User: A methionine on a helix sits beside an exposed strand on my target, an antibiotic biosynthesis monooxygenase from Propionibacteriales. What suits this site?

The target: MEQPVHLWHVIVTVGGETQCSSKLHDALRALQAERPFIHSVRYDEGRAELQYWEEAEEMVDAASLALRLWNEHRDSAGLPAWKVVGLEVVEQETWQSRHVITPLSQANVTPRRF

The starting minibinder: SLEEAAEKIADKFSEIAEQFGGDDPEMVDEEIEVFEDGVYVRLVFRDGDQDLSLKLDLSPEALERLQ

Here is the predicted structure of the unmutated complex.
């Protein structure tokens, strides 16, 4: 109770062996349906970006949770055995200052190609 | 100082890299950029044949908390 939590905008990038685009789209859509907190998914045949908000006390906590996201949800959604290859964590205030001309709320959308 | 903040960020991300990449990640690149409303930090860690790129954007308030 004594320590505040913050919101962090997180982008997790995963990648690996080339996949069929339509099968990948279907699996990513299933992931997003099971985990609706993921508000954006972009992909191509070898890479995907997942974006979401994470509550955490510190940036390292948000980063640690993000590194496990793919492995924790991969099997249930039929996702490939890709690995995390990138991670971006942005504090809420910084993110909002960068998107001052773009609405902060985004509608959940189906996975989109890059 | 900015150097002290950069060292703290690198130390924190080394801890994260150990959680992700196993026993012995090595930092092979470090970039810090200051802009009007925050600090961008990009670190690249090598663990065997794989690289992990970590990127942070911090508000001035968050950076002060690391000091």
């Amino acid at each position: 109770m004594e320590q505040p939590v913050h919101l962090w905008h997180v982008i997790v990038t995963v990648g690996g062996e080339t996949q069929c685009s339509s099968k990948l789209h279907d699996a990513l859509r299933a992931l997003q349906a099971e985990r609706p907190f993921i508000h954006s998914v972009r992909y191509d045949e070898g890479r995907a970006e997942l974006q979401y908000w994470e509550e955490a006390e510190e940036m390292v906590d948000a980063a640690s949770l993000a590194l496990r996201l793919w492995n924790e949800h991969r099997d249930s959604a039929g996702l490939p055995a890709w690995k995390v290859v990138g991670l971006e964590v942005v504090e809420q205030e910084t993110w909002q200052s960068r998107h001052v001309i773009t609405p902060l709320s985004q509608a959940n959308v189906t996975p989109r190609r890059f | 100082s900015l150097e002290e903040a950069a060292e703290k960020i690198a130390d924190k991300f080394s801890e994260i890299a150990e959680q992700f990449g196993g026993d012995d990640p090595e930092m092979v690149d470090e970039e810090i950029e200051v802009f009007e409303d925050g600090v961008y930090v990009r670190l690249v860690f090598r663990d065997g044949d794989q690289d992990l790129s970590l990127k942070l954007d911090l508000s001035p308030e968050a950076l002060e908390r690391l000091q």

Model: All structures and outcomes here are computed predictions, and none comes from an experiment. The binder's third strand pairs with the target's backbone at Leu87, Val89 and Glu91. Its first helix lies against target Met59, Val60 and Leu67, and its second reaches target His6 and Glu91. Each design mutates the reference, meaning the best binder so far.

User: What do p.Phe20Ile and p.Phe35Asp do?

Model: Predicted binding is essentially unchanged, so the reference stays. On the first helix, isoleucine keeps phenylalanine's contact with target Leu67 but loses target Val84. Position 35, on the first strand, makes no lasting contact either way.

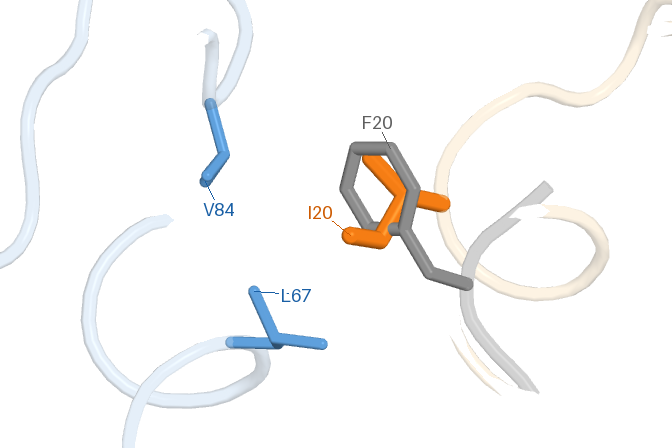
The p.Phe20Ile site, with the old side chain gray, the new one orange, and target Leu67 and Val84 blue. Dashes in these pictures mark polar contacts in a single prediction; the text goes by what most predictions agree on, which may be fewer bonds.

User: And p.Leu54Ile?

Model: It is predicted to boost binding and becomes the reference. Both side chains rest against target Leu87, so the contacts don't explain the gain. Isoleucine branches close to the backbone, which may steady the third strand.

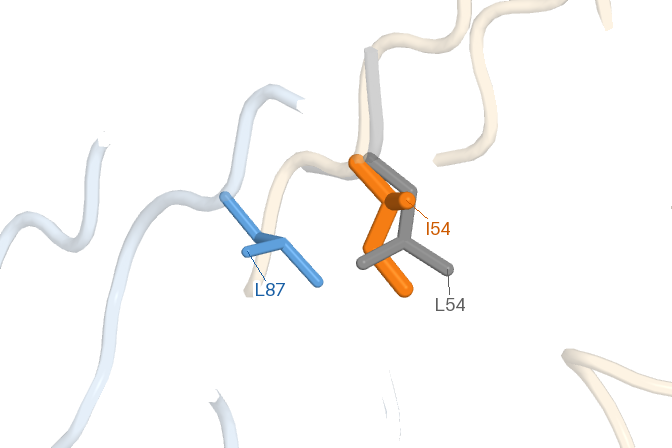
The p.Leu54Ile site with target Leu87.

User: What about p.Phe13Met with p.Asp57Ser?

Model: The pair is expected to enhance affinity and is kept. Binder Met13 touches target Val60 and Ala63, as phenylalanine does. On the third strand, Ser57 trades a salt bridge to target Arg98 for a hydrogen bond and adds backbone pairing with target Glu91. Removing a negative charge near target Glu88 may help, but neither mutation is tested alone.

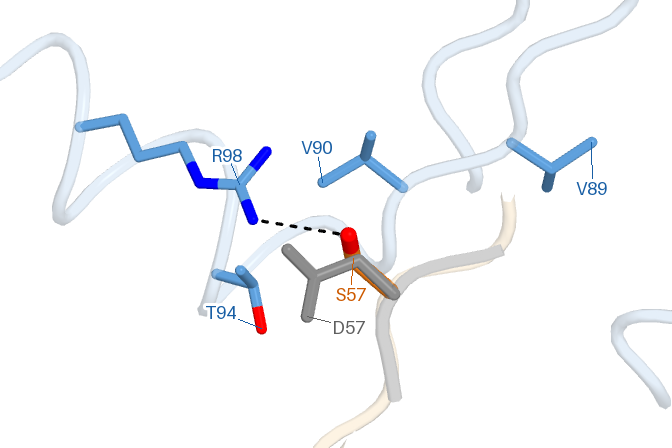
The p.Asp57Ser site with target Val89, Val90, Thr94 and Arg98.

User: How do p.Leu52Asn, p.Ser53Asp, p.Lys55Arg and p.Leu56Glu fare?

Model: The modelled interface deteriorates sharply, and the design is dropped. The binder sits differently, losing its backbone pairing at positions 53 and 55. Leu52's packing around target Val84 disappears, as does Leu56's against target Met59 and Val89. Polar replacements probably suit these nonpolar patches poorly.

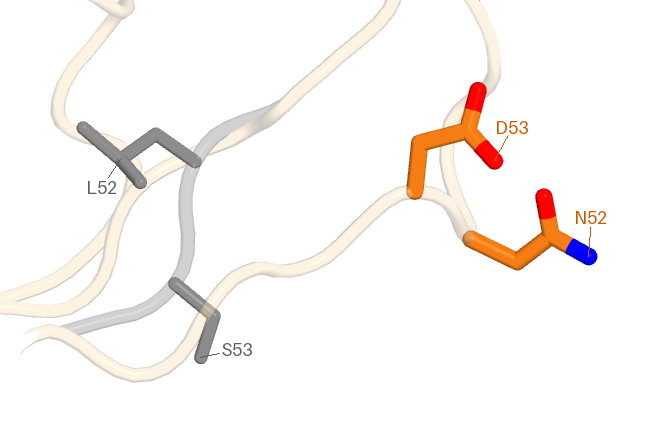
The p.Leu52Asn and p.Ser53Asp sites, with the old binder laid onto the new pose.

User: What does p.Ala62Arg do?

Model: Expected affinity holds level, and the reference stands. Alanine, on the second helix, only grazes target Glu91, while arginine forms a salt bridge with it and reaches target His6 and Trp8. Binder Arg65 loses its hold on His6, however, so one arginine may simply replace the other.

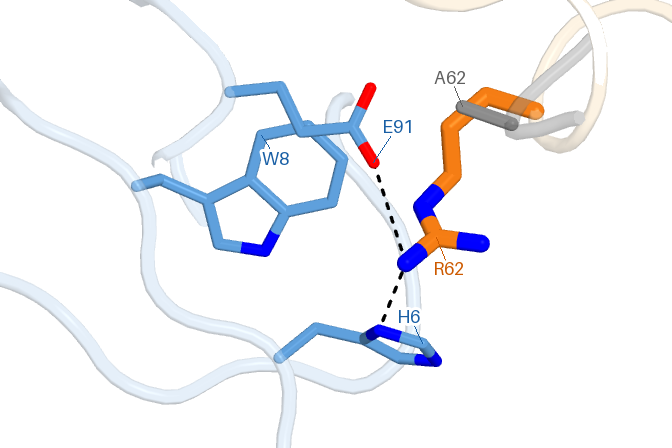
The p.Ala62Arg site with target His6, Trp8 and Glu91.

User: And p.Leu56Trp with p.Ser59Tyr?

Model: This design is predicted to bind far worse and is discarded. No reliable placement emerges for it. In the reference, Leu56 nestles against target Met59 and Val89, and the loop residue Ser59 hydrogen-bonds to target Glu91. Bulky rings may not fit at one or both positions.

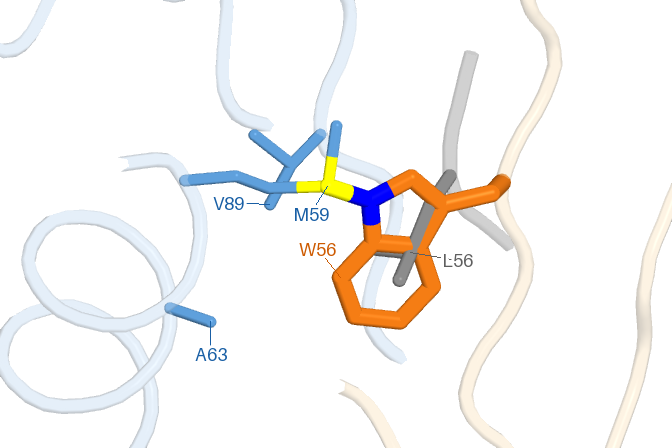
The p.Leu56Trp site with target Met59, Ala63 and Val89.

User: What about p.Ser53Ile, p.Lys55Tyr, p.Leu56Val and p.Ser57Asn?

Model: Together they are predicted to weaken binding greatly, so none is kept. Backbone pairing survives at 53 and 55, but the shorter Val56 misses target Val89, and Asn57 loses target Val90, Glu91 and Arg98. Those losses plausibly loosen this end of the strand.

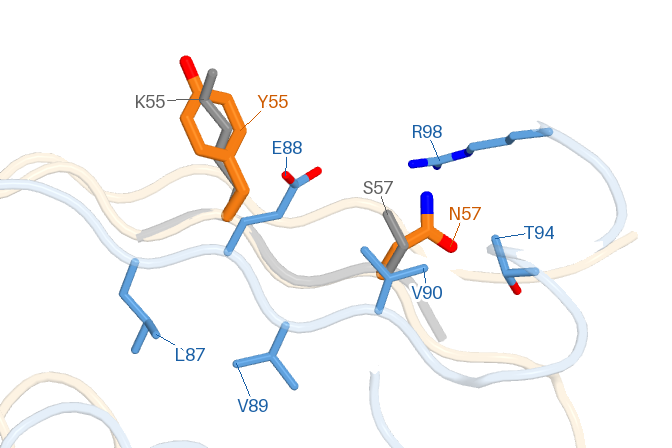
The p.Ser57Asn and p.Lys55Tyr sites with target Leu87 through Val90, Thr94 and Arg98.

User: How about p.Leu56Ile and p.Leu58Phe?

Model: They are expected to reduce affinity, leaving the reference in place. Both strand positions still touch target Met59, but Ile56 loses target Val89 and Phe58 loses target Trp8. Shape seems to matter here as well as hydrophobicity.

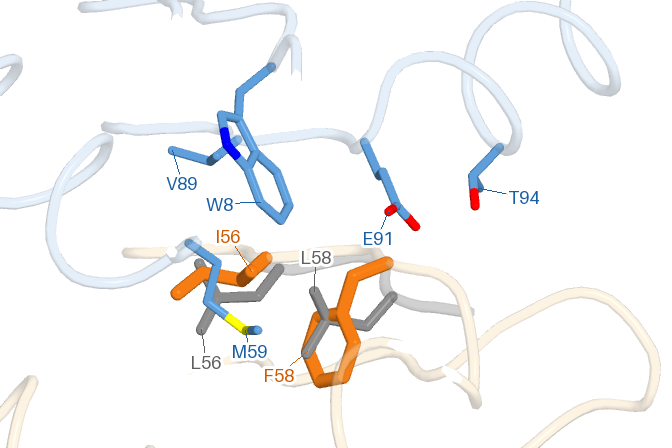
The p.Leu58Phe and p.Leu56Ile sites with target Trp8, Met59 and Val89.

User: What happens with p.Arg65Leu?

Model: It is predicted to diminish binding and is set aside. Arginine, on the second helix, hydrogen-bonds to target His6 and forms a salt bridge with target Glu91. Leucine can do neither, which likely leaves this polar patch short of a partner.

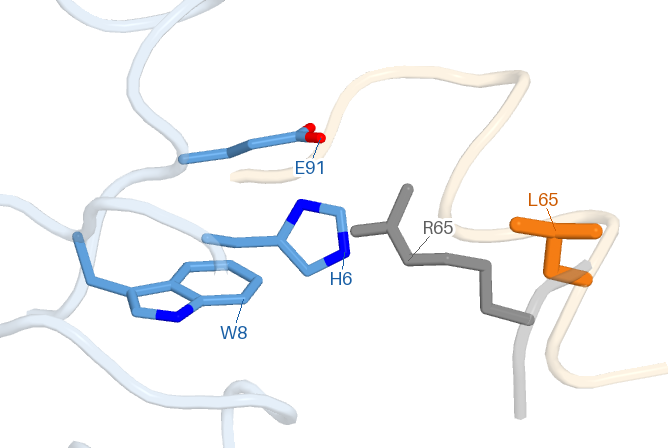
The p.Arg65Leu site with target His6, Trp8 and Glu91.

User: And p.Ile9Leu with p.Ser14Thr?

Model: The modelled interface improves greatly, making this the reference. On the first helix, Leu9 reaches target Met59, whereas Ile9 has no stable contact in the preceding reference. Position 14 stays off the interface. Covering the nonpolar methionine is a plausible reason, though the two mutations are not separated.

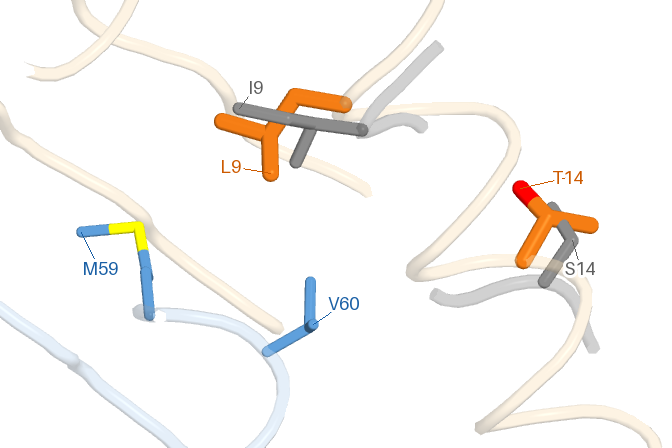
The p.Ile9Leu and p.Ser14Thr sites with target Met59 and Val60.

User: What do p.Ala17Val, p.Ser53Val, p.Ser59Thr and p.Ala62Arg do?

Model: They are predicted to strengthen binding, and all carry forward. Binder Thr59 keeps serine's hydrogen bonding to target Glu91, loses a backbone bond to target Thr94, and adds packing against target Glu91 and Glu93. Arg62 again engages target His6, Trp8 and Glu91. Val53 preserves the backbone pairing, and Val17 makes no lasting contact. Since p.Ala62Arg alone is neutral in an earlier reference, the gain may depend on its companions.

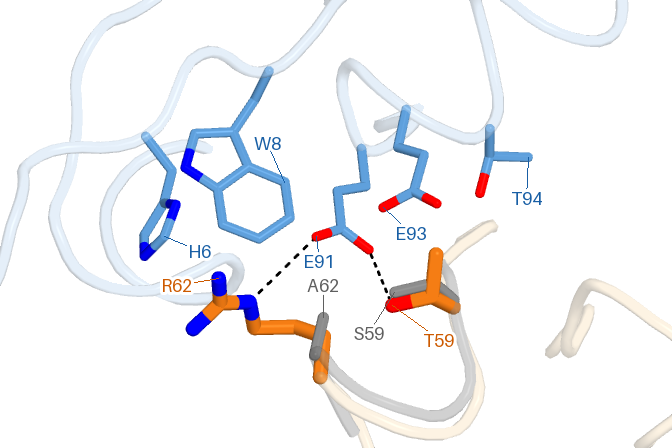
The p.Ser59Thr and p.Ala62Arg sites with target His6, Trp8, Glu91, Glu93 and Thr94.

User: How does p.Ile54Glu fare?

Model: It is expected to reduce affinity drastically and is rejected. Isoleucine lies against target Leu87, but with glutamate the binder finds no dependable position. Burying a charge against that leucine is probably costly.

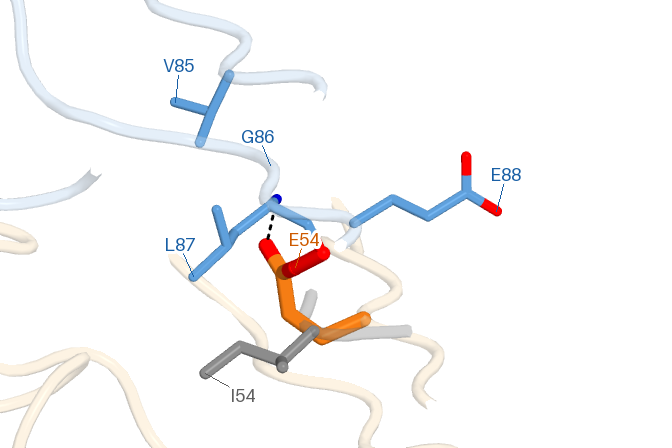
The p.Ile54Glu site with target Val85, Gly86, Leu87 and Glu88.

User: What about p.Asp37Ser and p.Val53Thr?

Model: Predicted binding hardly moves, and the reference remains. Loop position 37 gives up only a glancing contact with target Ser97. Thr53 pairs with target Val85 and Leu87 through its backbone, just as valine does.

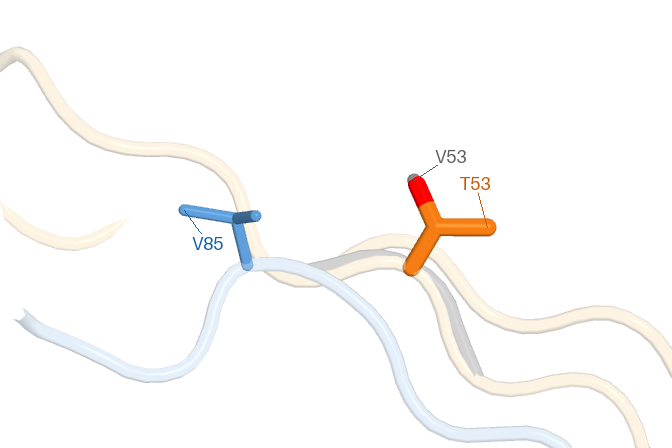
The p.Val53Thr site with target Val85.

User: And p.Val53His with p.Arg65Leu?

Model: The design is predicted to bind about equally well and is not adopted. His53 keeps the backbone pairing, and binder Lys12 gains a salt bridge to target Glu58. Arg65 has no stable contact in this reference, so it is probably dispensable now that binder Arg62 serves target His6 and Glu91.

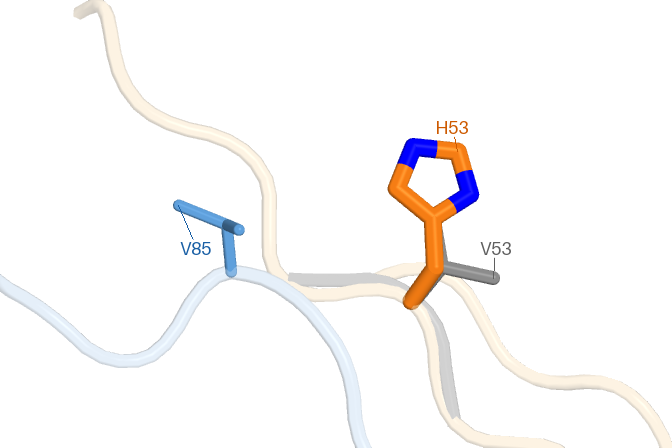
The p.Val53His site with target Val85.

User: What does p.Gln19Met do?

Model: Expected affinity is much the same, so glutamine stays. Neither side chain holds a contact with the target from this spot on the first helix.

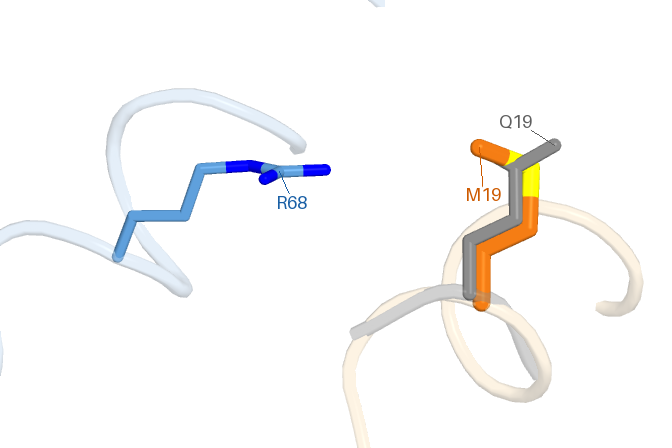
The p.Gln19Met site with target Arg68.

User: How about p.Leu52Gln, p.Leu56Ile, p.Thr59Leu and p.Arg62Ala?

Model: This set is predicted to diminish binding severely and is dropped. Gln52 exchanges packing along target Val84 to Gly86 for a hydrogen bond to Val84's backbone, and Ile56 again misses target Val89. Leu59 and Ala62 give up the hydrogen bonding and salt bridge to target Glu91. New salt bridges, including binder Arg65's to that glutamate, apparently cannot compensate.

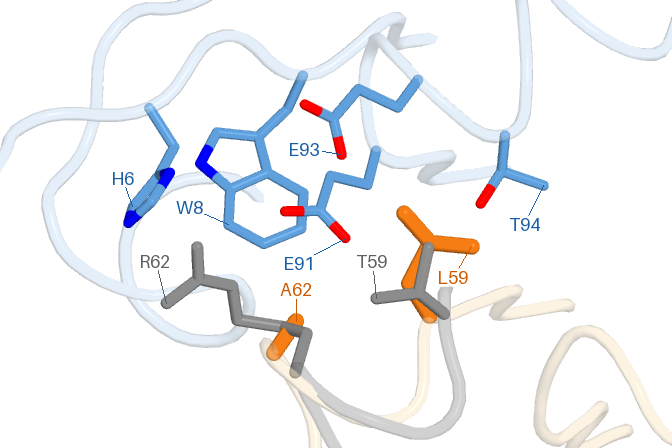
The p.Thr59Leu and p.Arg62Ala sites with target His6, Trp8, Glu91, Glu93 and Thr94.

User: And p.Asp51Asn?

Model: The modelled interface is about as good as before, and the reference holds. Either side chain, early in the third strand, merely brushes the target around Val85. Elsewhere, contacts form with target Lys83, while binder Lys12 leaves target Val60.

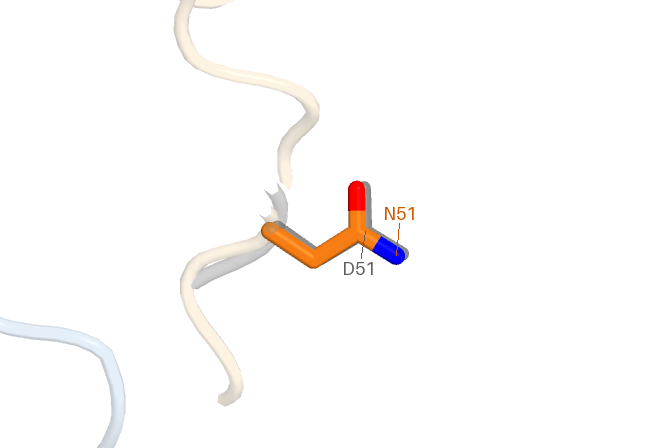
The p.Asp51Asn site on the binder.

User: What happens with p.Lys55Pro, p.Leu56His, p.Ser57Ala and p.Arg62Lys?

Model: The design is predicted to bind much worse and is discarded. The binder shifts, positions 55 and 57 lose their pairing with the target strand, and Lys62 holds none of arginine's contacts. Proline lacks the backbone hydrogen that pairing needs, making it a likely contributor.

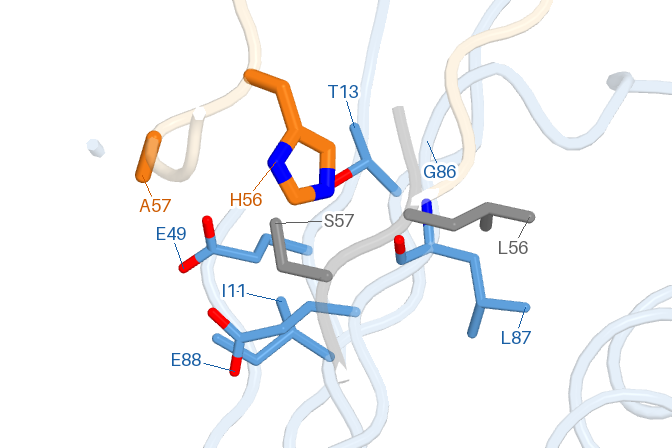
The p.Ser57Ala and p.Leu56His sites with target Gly86, Leu87 and Glu88, the old binder laid onto the new pose.

User: What about p.Leu58Met?

Model: Predicted binding stays level, so leucine is retained. Both residues touch target Met59 and Glu91, suggesting that flexible methionine fills much the same space at the strand's end.

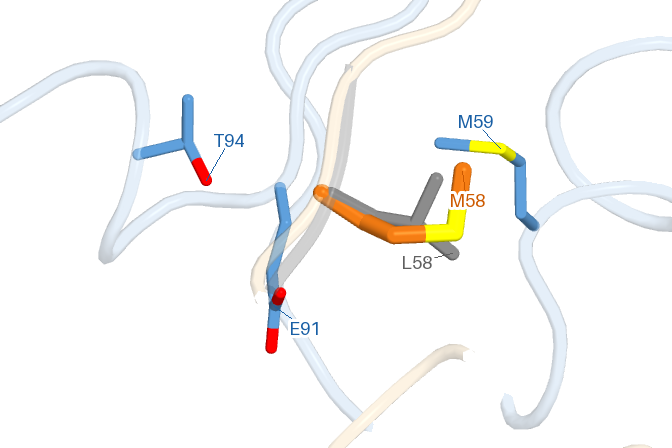
The p.Leu58Met site with target Met59, Glu91 and Thr94.

User: Which design is best overall?

Model: The one carrying p.Ile9Leu, p.Phe13Met, p.Ser14Thr, p.Ala17Val, p.Ser53Val, p.Leu54Ile, p.Asp57Ser, p.Ser59Thr and p.Ala62Arg. It is predicted to bind far better than the start, with a confidently modelled interface.

Its sequence: SLEEAAEKLADKMTEIVEQFGGDDPEMVDEEIEVFEDGVYVRLVFRDGDQDLVIKLSLTPERLERLQ

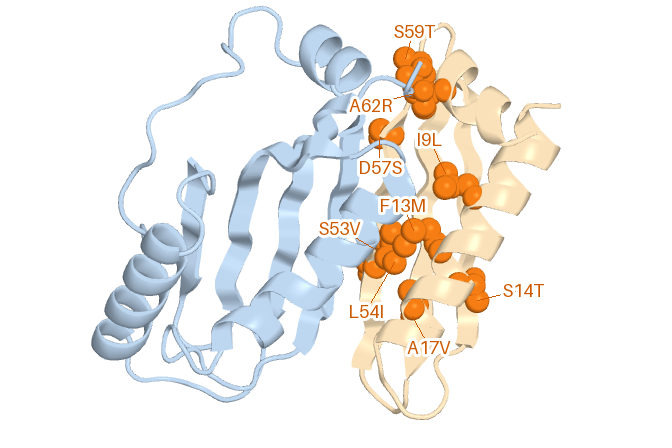
The final complex, with the target pale blue, the binder pale orange and side chains that differ from the start as orange spheres.

User: What does this target want from a binder?

Model: The predictions favor a strand whose backbone at 53, 55 and 57 pairs with the target from Val85 to Glu91. Position 53 tolerates varied side chains. The intervening positions favor nonpolar ones: leucine at 52, isoleucine at 54, leucine at 56 to span target Met59 and Val89, and leucine or methionine at 58.

On the first helix, nonpolar residues at 13, 16 and 20 cover the target helix from Val60 to Arg68. Binder Leu9 with Thr14 is also favored, although the leucine's contact with target Met59 does not persist in the final model. At the polar end, the favored design has Ser57 by target Arg98, with Thr59 and a second-helix arginine engaging target Glu91.

The predictions argue against a charge like glutamate at 54 and against leaving target Glu91 without an arginine. Judging only from combined mutations, they also disfavor polar residues at 52, proline in the pairing strand, bulky residues at 59 and replacing Leu56.